User: The target is bacterial adenosylcobinamide kinase: MSRIILVTGGARSGKSSFAESIYKNEKDVVYIATSRITDDEMRDRINIHRINRPLIWRTFEGTYNLFEAVKESKNYLIDCITILASNIMFDMSKDEEKISIELQREIEDKVFNEINMVIEKVKELDGNLIMVTNEVGDSIVPENHVARVYRDIIGRVNQRVAAVCNEVYIVTCGIPLRLK

The starting minibinder is: QEPALSRRIKINGKLAQISIYERGGRLVSTVEDLNKDPSRPLTKEERRAVLKRAVIMQFEYANDRR

The two are predicted to dock like this:
Amino acid sequence: MSRIILVTGGARSGKSSFAESIYKNEKDVVYIATSRITDDEMRDRINIHRINRPLIWRTFEGTYNLFEAVKESKNYLIDCITILASNIMFDMSKDEEKISIELQREIEDKVFNEINMVIEKVKELDGNLIMVTNEVGDSIVPENHVARVYRDIIGRVNQRVAAVCNEVYIVTCGIPLRLK
Amino acid sequence: QEPALSRRIKINGKLAQISIYERGGRLVSTVEDLNKDPSRPLTKEERRAVLKRAVIMQFEYANDRR
Repeated sequence: MSRIILVTGGARSGKSSFAESIYKNEKDVVYIATSRITDDEMRDRINIHRINRPLIWRTFEGTYNLFEAVKESKNYLIDCITILASNIMFDMSKDEEKISIELQREIEDKVFNEINMVIEKVKELDGNLIMVTNEVGDSIVPENHVARVYRDIIGRVNQRVAAVCNEVYIVTCGIPLRLK
Repeated sequence: QEPALSRRIKINGKLAQISIYERGGRLVSTVEDLNKDPSRPLTKEERRAVLKRAVIMQFEYANDRR
């Protein structure tokens, strides 16, 4: 039976380390990287992640058609939904200063559909999938419209993904707590 | 007011600074074009990339404070 796992938490909670630790001792892992290099700081973040994971794991980098990463391997890790959502939102909203409610739904659906196609393909292989996201809580609200839309999309995507997962964890202070 | 978080980013050899402030119970981000060459301002695409980084930074800051 496939394990379909969502791991959430704050940016420096240890959530990626926990997600990776579930595959400790596994050699046959495909790491699905959603980050794009936009500047020197993002390049440094991507390089740090690459250094910290096992060299034997394969890496698939992308934003769209992520299901193409799913082939013969049993074990998959998406890091992360949050960055995937940013890539898709900014691609689809182009130069709009205000993102209409209809466009927000289209963006949310596009993000969820990318993830769900990976989930379904992993299930067909009787494989395992771990997905990393950021927790959206009762936090200080941004004034900027686009920033608020981003926050709202992440929250809704997290709910939809969690609903189709077998296991959901929240990581705080490096400590995982199972929610589902 | 001092920003809660500030980052300089380099895009295509051009410098920009993103600052996050807590003001009036809300988060406010600002972007400064630090490029000293007025003949080479940030392009529309570059400004949008800086905006994207500012949105991500703001989100991460807000959700790490708890």

All structures and binding outcomes here are predicted, not measured.

Is the variant with I to L at position 9 and R to I at 48 an improvement or a regression?

Expert: A large predicted regression, with no reliable placement on the target. I9, on the binder's first strand, originally touches target D39, while helical R48 hydrogen-bonds to target F90, S93 and K94. Isoleucine's side chain cannot make those bonds.

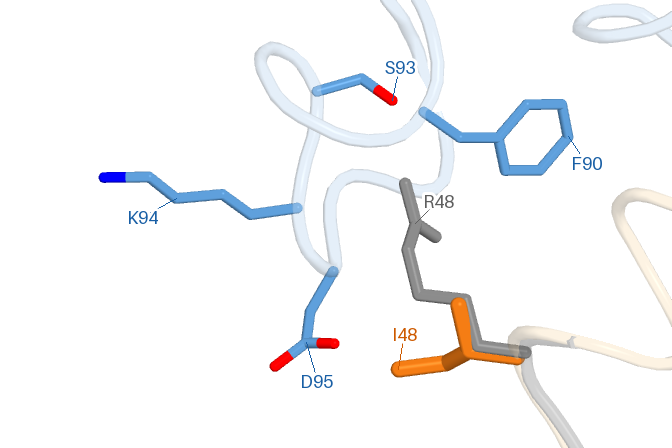
R to I at 48, old side chain gray and new orange, with target F90, S93 and K94 in blue. The close-ups each come from a single predicted structure, whose polar contacts are dashed; the text goes by what most predictions agree on, which may be fewer bonds.

User: Does G to Y at position 25, with A to Y at 62 and R to I at 65, tighten binding?

Expert: No, predicted binding loosens, and the binder sits differently. Its loop G25 and helical A62 graze target I140, whereas neither tyrosine holds a contact. The previously free position 65 settles against target T82, I83 and N134, apparently without compensating.

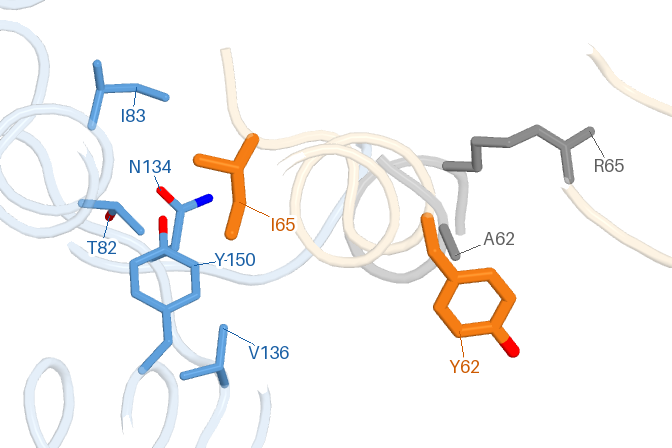
R to I at 65 and A to Y at 62, with target T82, I83 and N134.

User: Do I to N at position 9, R to T at 65 and R to Y at 66 cost any binding?

Expert: Yes, the predicted loss is large, leaving no credible complex. The binder's tail, 65 and 66, hardly engages beforehand, so making I9 polar beside target D39 may be responsible.

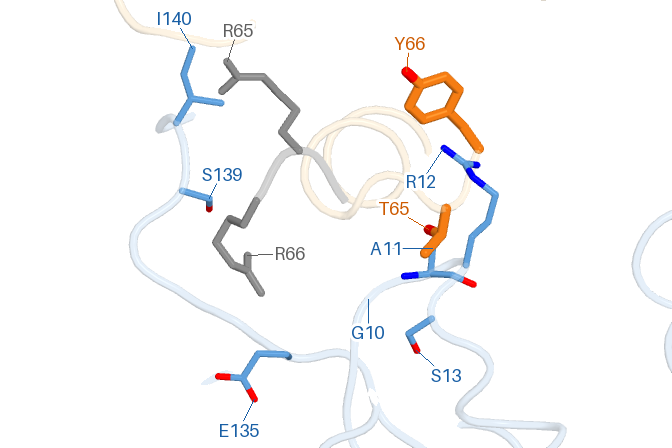
R to Y at 66 and R to T at 65, with target R12, E135 and S139.

User: What would you expect from L to V at position 27 and V to Y at 55?

Expert: I expect much weaker binding, with docking uncertain. Binder L27, on the third strand, pairs its backbone with target V141 and E143. Helical V55 nestles among target F90, A147 and Y150, where tyrosine may not fit.

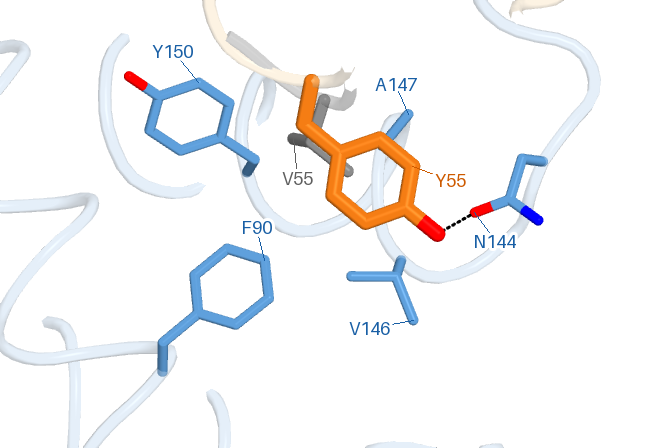
V to Y at 55, with target F90, A147 and Y150.

User: Any binding penalty from A to W at position 62 and R to L at 65?

Expert: Yes, a heavy predicted penalty, and no dependable placement. Binder R65 has no stable partner to lose, but A62 brushes target S139 and I140, which tryptophan could crowd.

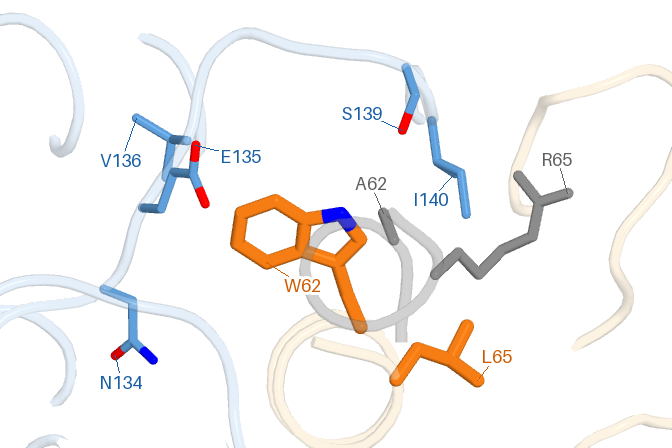
A to W at 62 and R to L at 65, with target S139 and I140.

User: True or false: I to E at position 11, G to L at 25 and K to L at 44 leave binding about equal?

Expert: False; modelled binding is far worse, with no clear docking. Binder I11, G25 and K44 only skim target D39, I140 and D95, respectively. Glutamate near the acidic D39 might be repelled.

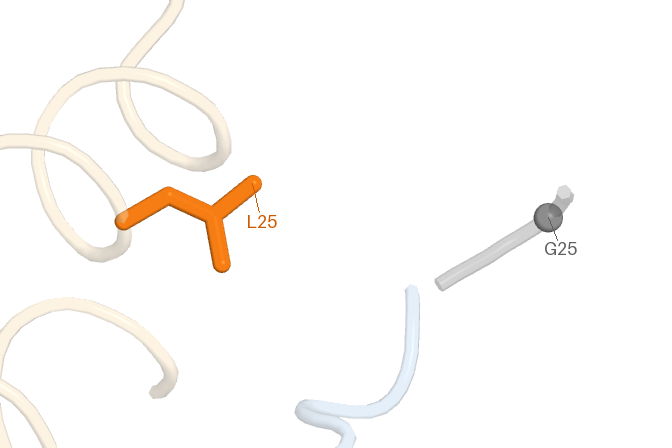
G to L at 25, with no target residue near enough to draw.

User: Are K to N at position 10, L to W at 27 and I to L at 56 an improvement or a regression?

Expert: A severe predicted regression, without a trustworthy complex. Binder K10 contributes little contact, but L27 rests on target I140 and P142, and helical I56 on target I83 and S86. Both sites may need a particular shape as well as hydrophobicity.

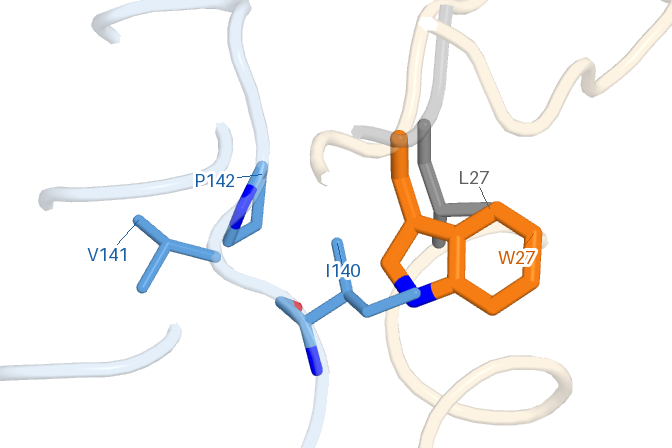
L to W at 27, with target I140, V141 and P142.

User: Does the variant with R to K at positions 65 and 66 bind more tightly?

Expert: No, about as tightly, by prediction. These tail residues keep their charge and have little target contact either way. The starting sequence remains the best design so far.

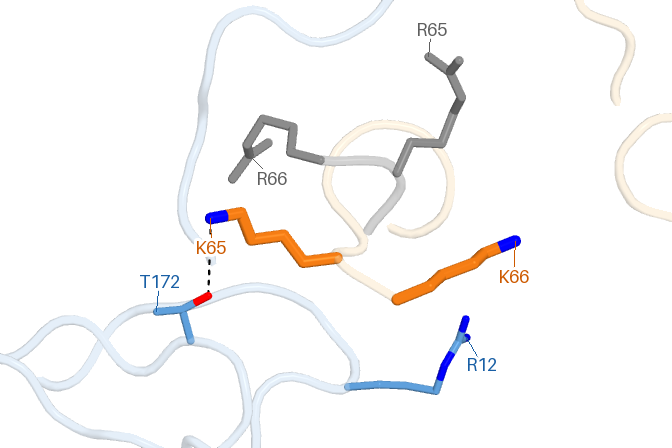
R to K at 65 and 66, with target R12 and T172.

User: Do K to T at position 10, N to S at 63 and D to S at 64 cost anything?

Expert: No, predicted binding improves, making this the best design so far. Where lysine merely grazes target D40, binder T10 hydrogen-bonds to it through backbone and side chain. At the helix end, S63 gains a bond to target E135's backbone, while S64 gives up aspartate's bonds to target A11 and R12. All three substitutions carry forward, their individual effects unknown.

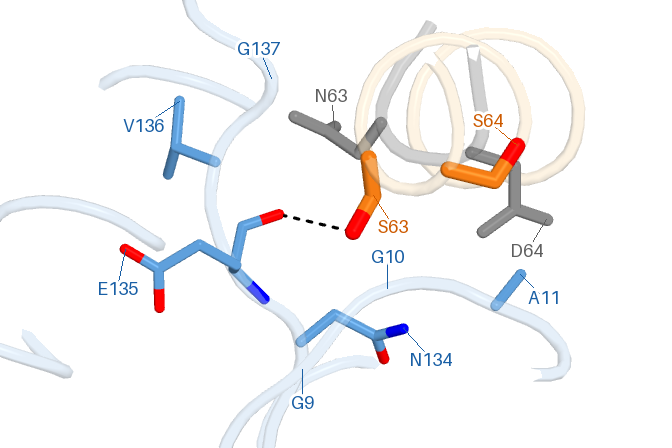
N to S at 63 and D to S at 64, with target A11 and E135.

User: What should V to E at position 31 and F to L at 59 do to binding?

Expert: They are predicted to strengthen it, and both join the best design so far. Position 31, on the third strand, has no lasting target contact either way. Helical L59 keeps phenylalanine's contacts with target N134, Y150 and I154 but drops T82, V136 and R151. Binder S63 switches its bonding to target A11 and N134, so the smaller leucine may let the helix seat better, though E31 could also contribute.

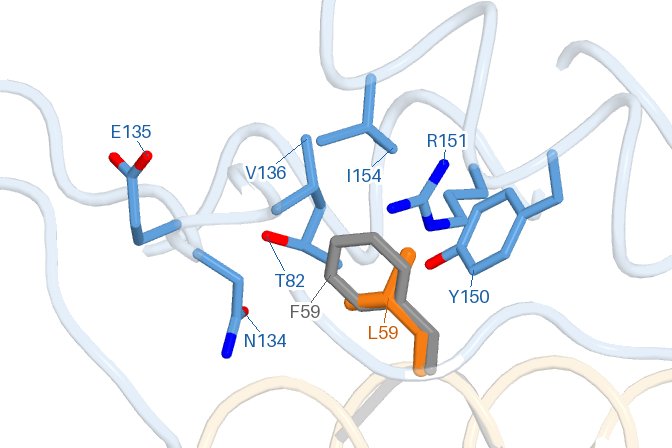
F to L at 59, with target N134, Y150 and I154.

User: Any penalty from L to M at position 59 and E to D at 60?

Expert: Yes, a predicted penalty. Methionine additionally reaches target V136 and R151, but the shorter D60 trades a salt bridge with target R45 for a hydrogen bond to N134. Binder T10 also loses some bonding to target D40. Those losses may outweigh the added packing.

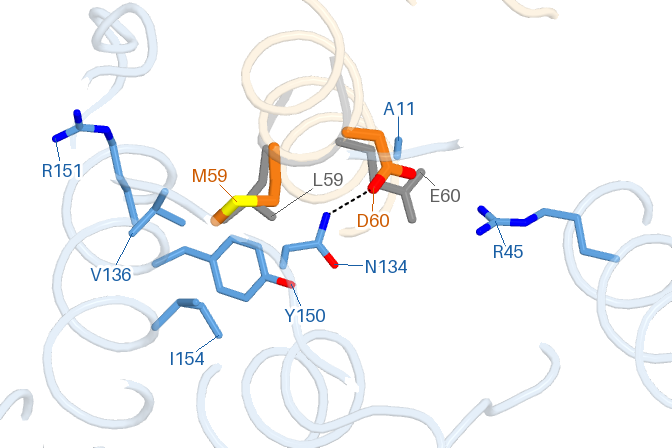
L to M at 59 and E to D at 60, with target R45 and N134.

User: True or false: binding stays level with L to Y at position 59, A to V at 62 and S to H at 63?

Expert: False; computed binding is far worse. Binder Y59 adds packing and hydrogen bonds to the backbone of target N134 and E135, while V62 stays peripheral. H63 exchanges serine's bonds to target A11 and N134 for E135 and G137. These contacts don't explain the drop, though crowding might.

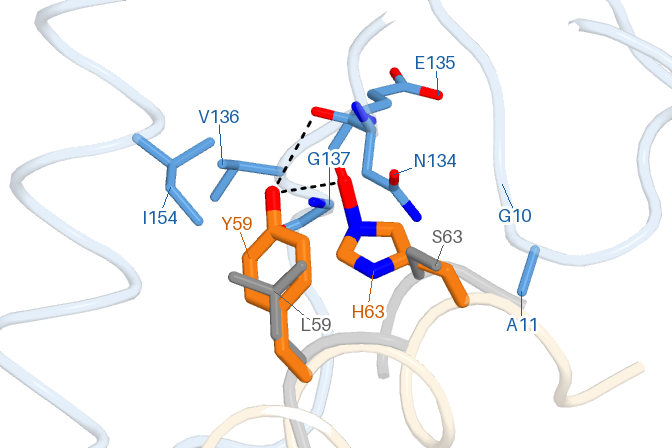
L to Y at 59 and S to H at 63, with target N134, E135 and G137.

User: Improvement or regression: R to S at position 26 and R to K at 48?

Expert: A predicted regression. On the third strand, serine loses arginine's packing against target V141 and E143. Binder K48 stays positive but loses the bonds to target F90, S93 and K94, suggesting that charge alone is insufficient.

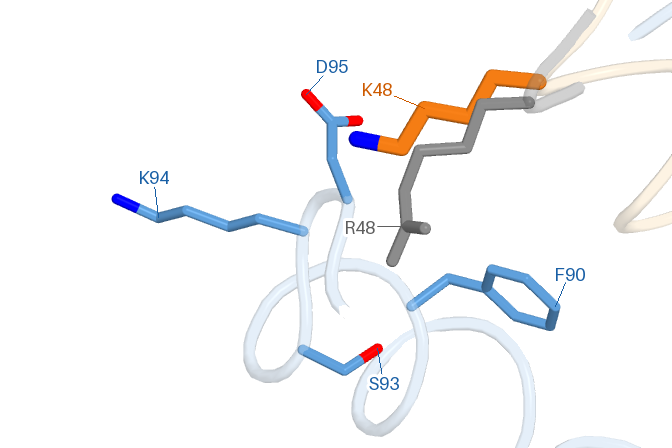
R to K at 48, with target F90, S93 and K94.

User: Do R to W at position 48 and S to I at 64 tighten binding?

Expert: No, predicted binding is far looser, and placement becomes unreliable. Tryptophan cannot reproduce arginine's several hydrogen bonds around target S93, and isoleucine adds bulk where binder S64 meets target A11.

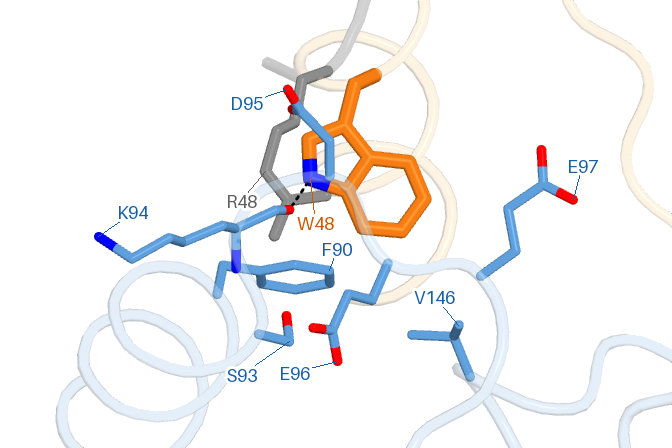
R to W at 48, with target F90, S93 and K94.

User: Is there a cost to R to F at position 26 and R to D at 48?

Expert: Yes, a large predicted cost, with no convincing complex. Phenylalanine removes a positive charge near target R148, but aspartate probably forfeits binder R48's hydrogen bonds and may repel target D95.

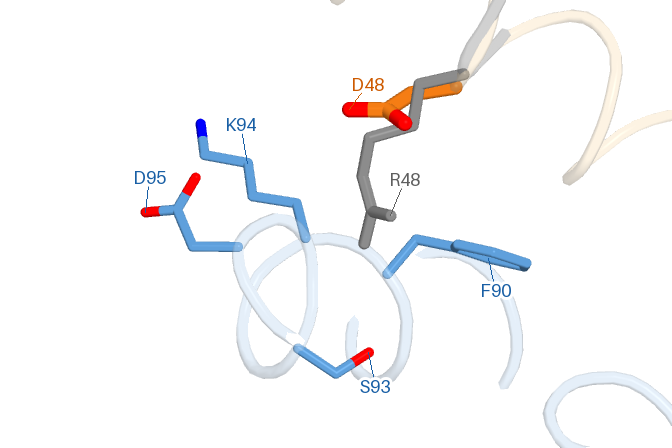
R to D at 48, with target F90, K94 and D95.

User: What do you expect from T to I at position 10, K to R at 44 and K to M at 52?

Expert: I expect weaker binding. Binder I10 keeps its backbone bonds to target D40 but lacks threonine's hydroxyl bond. On the helix, R44 preserves lysine's salt bridge with target D95. M52 removes a like charge near target R36 and reaches Y150, but loses the bond to N87. The missing polar contacts may explain the decline.

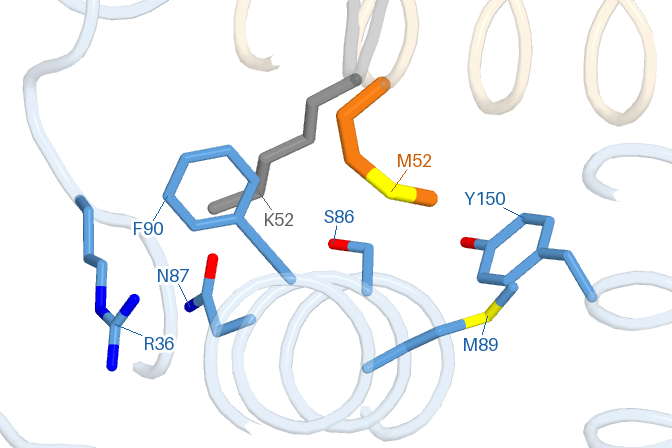
K to M at 52, with target R36, N87 and Y150.

User: Any penalty from V to F at position 55 and I to W at 56?

Expert: Yes, a steep predicted penalty, with docking unresolved. The original compact side chains lie against target I83, S86, F90, A147 and Y150, probably leaving too little room for two aromatics.

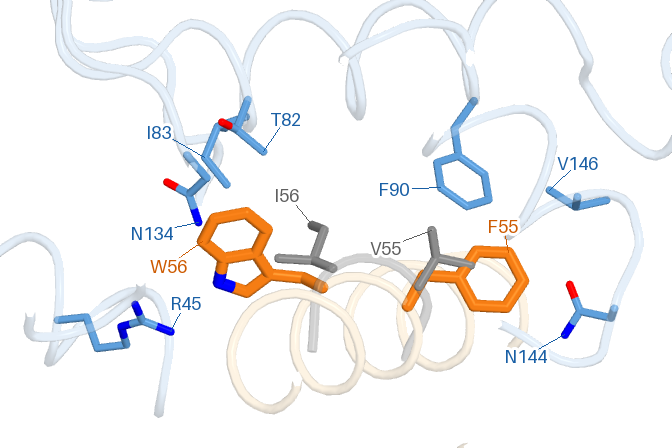
V to F at 55 and I to W at 56, with target I83 and F90.

User: True or false: R to K at position 7, T to Y at 10 and S to I at 63 leave binding about equal?

Expert: False; predicted binding is far worse, without a reliable arrangement. Binder R7's salt bridge with target E41 might survive with lysine, but replacing T10 and S63 removes small hydrogen-bonding side chains beside target D40 and N134.

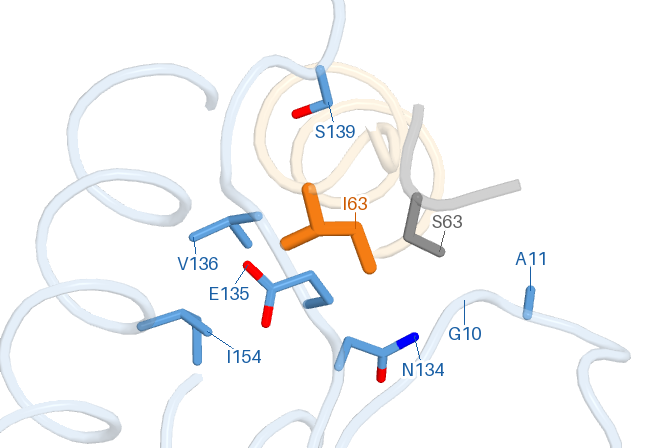
S to I at 63, with target G10, A11 and N134.

User: Which design is best overall, and what does this target want?

Expert: The best combines K to T at 10, V to E at 31, F to L at 59, N to S at 63 and D to S at 64. It is predicted to bind far better than the start: QEPALSRRITINGKLAQISIYERGGRLVSTEEDLNKDPSRPLTKEERRAVLKRAVIMQLEYASSRR

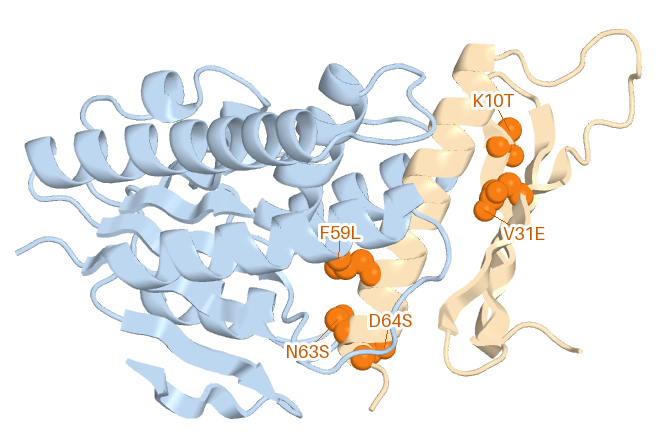
The final complex, target pale blue and binder pale orange, with substituted side chains as orange spheres.

The predictions favor a binder helix with modest hydrophobic side chains, V55, I56 and L59, against target I83, F90, Y150 and I154, and a strand placing L27 against target I140 and P142. Around these they favor hydrogen bonds: threonine at 10 for target D40, arginine at 48 for F90, S93 and K94, lysine at 52 for N87, and serine at 63 for A11 and N134. Binder R7 and R53 complement target E41, while binder E60 reaches target R45.

They disfavor aromatics at 55 and 56, added bulk at 59, 62 and 63, shortening E60 and replacing R48. Every variant combines substitutions, so each preference remains an inference.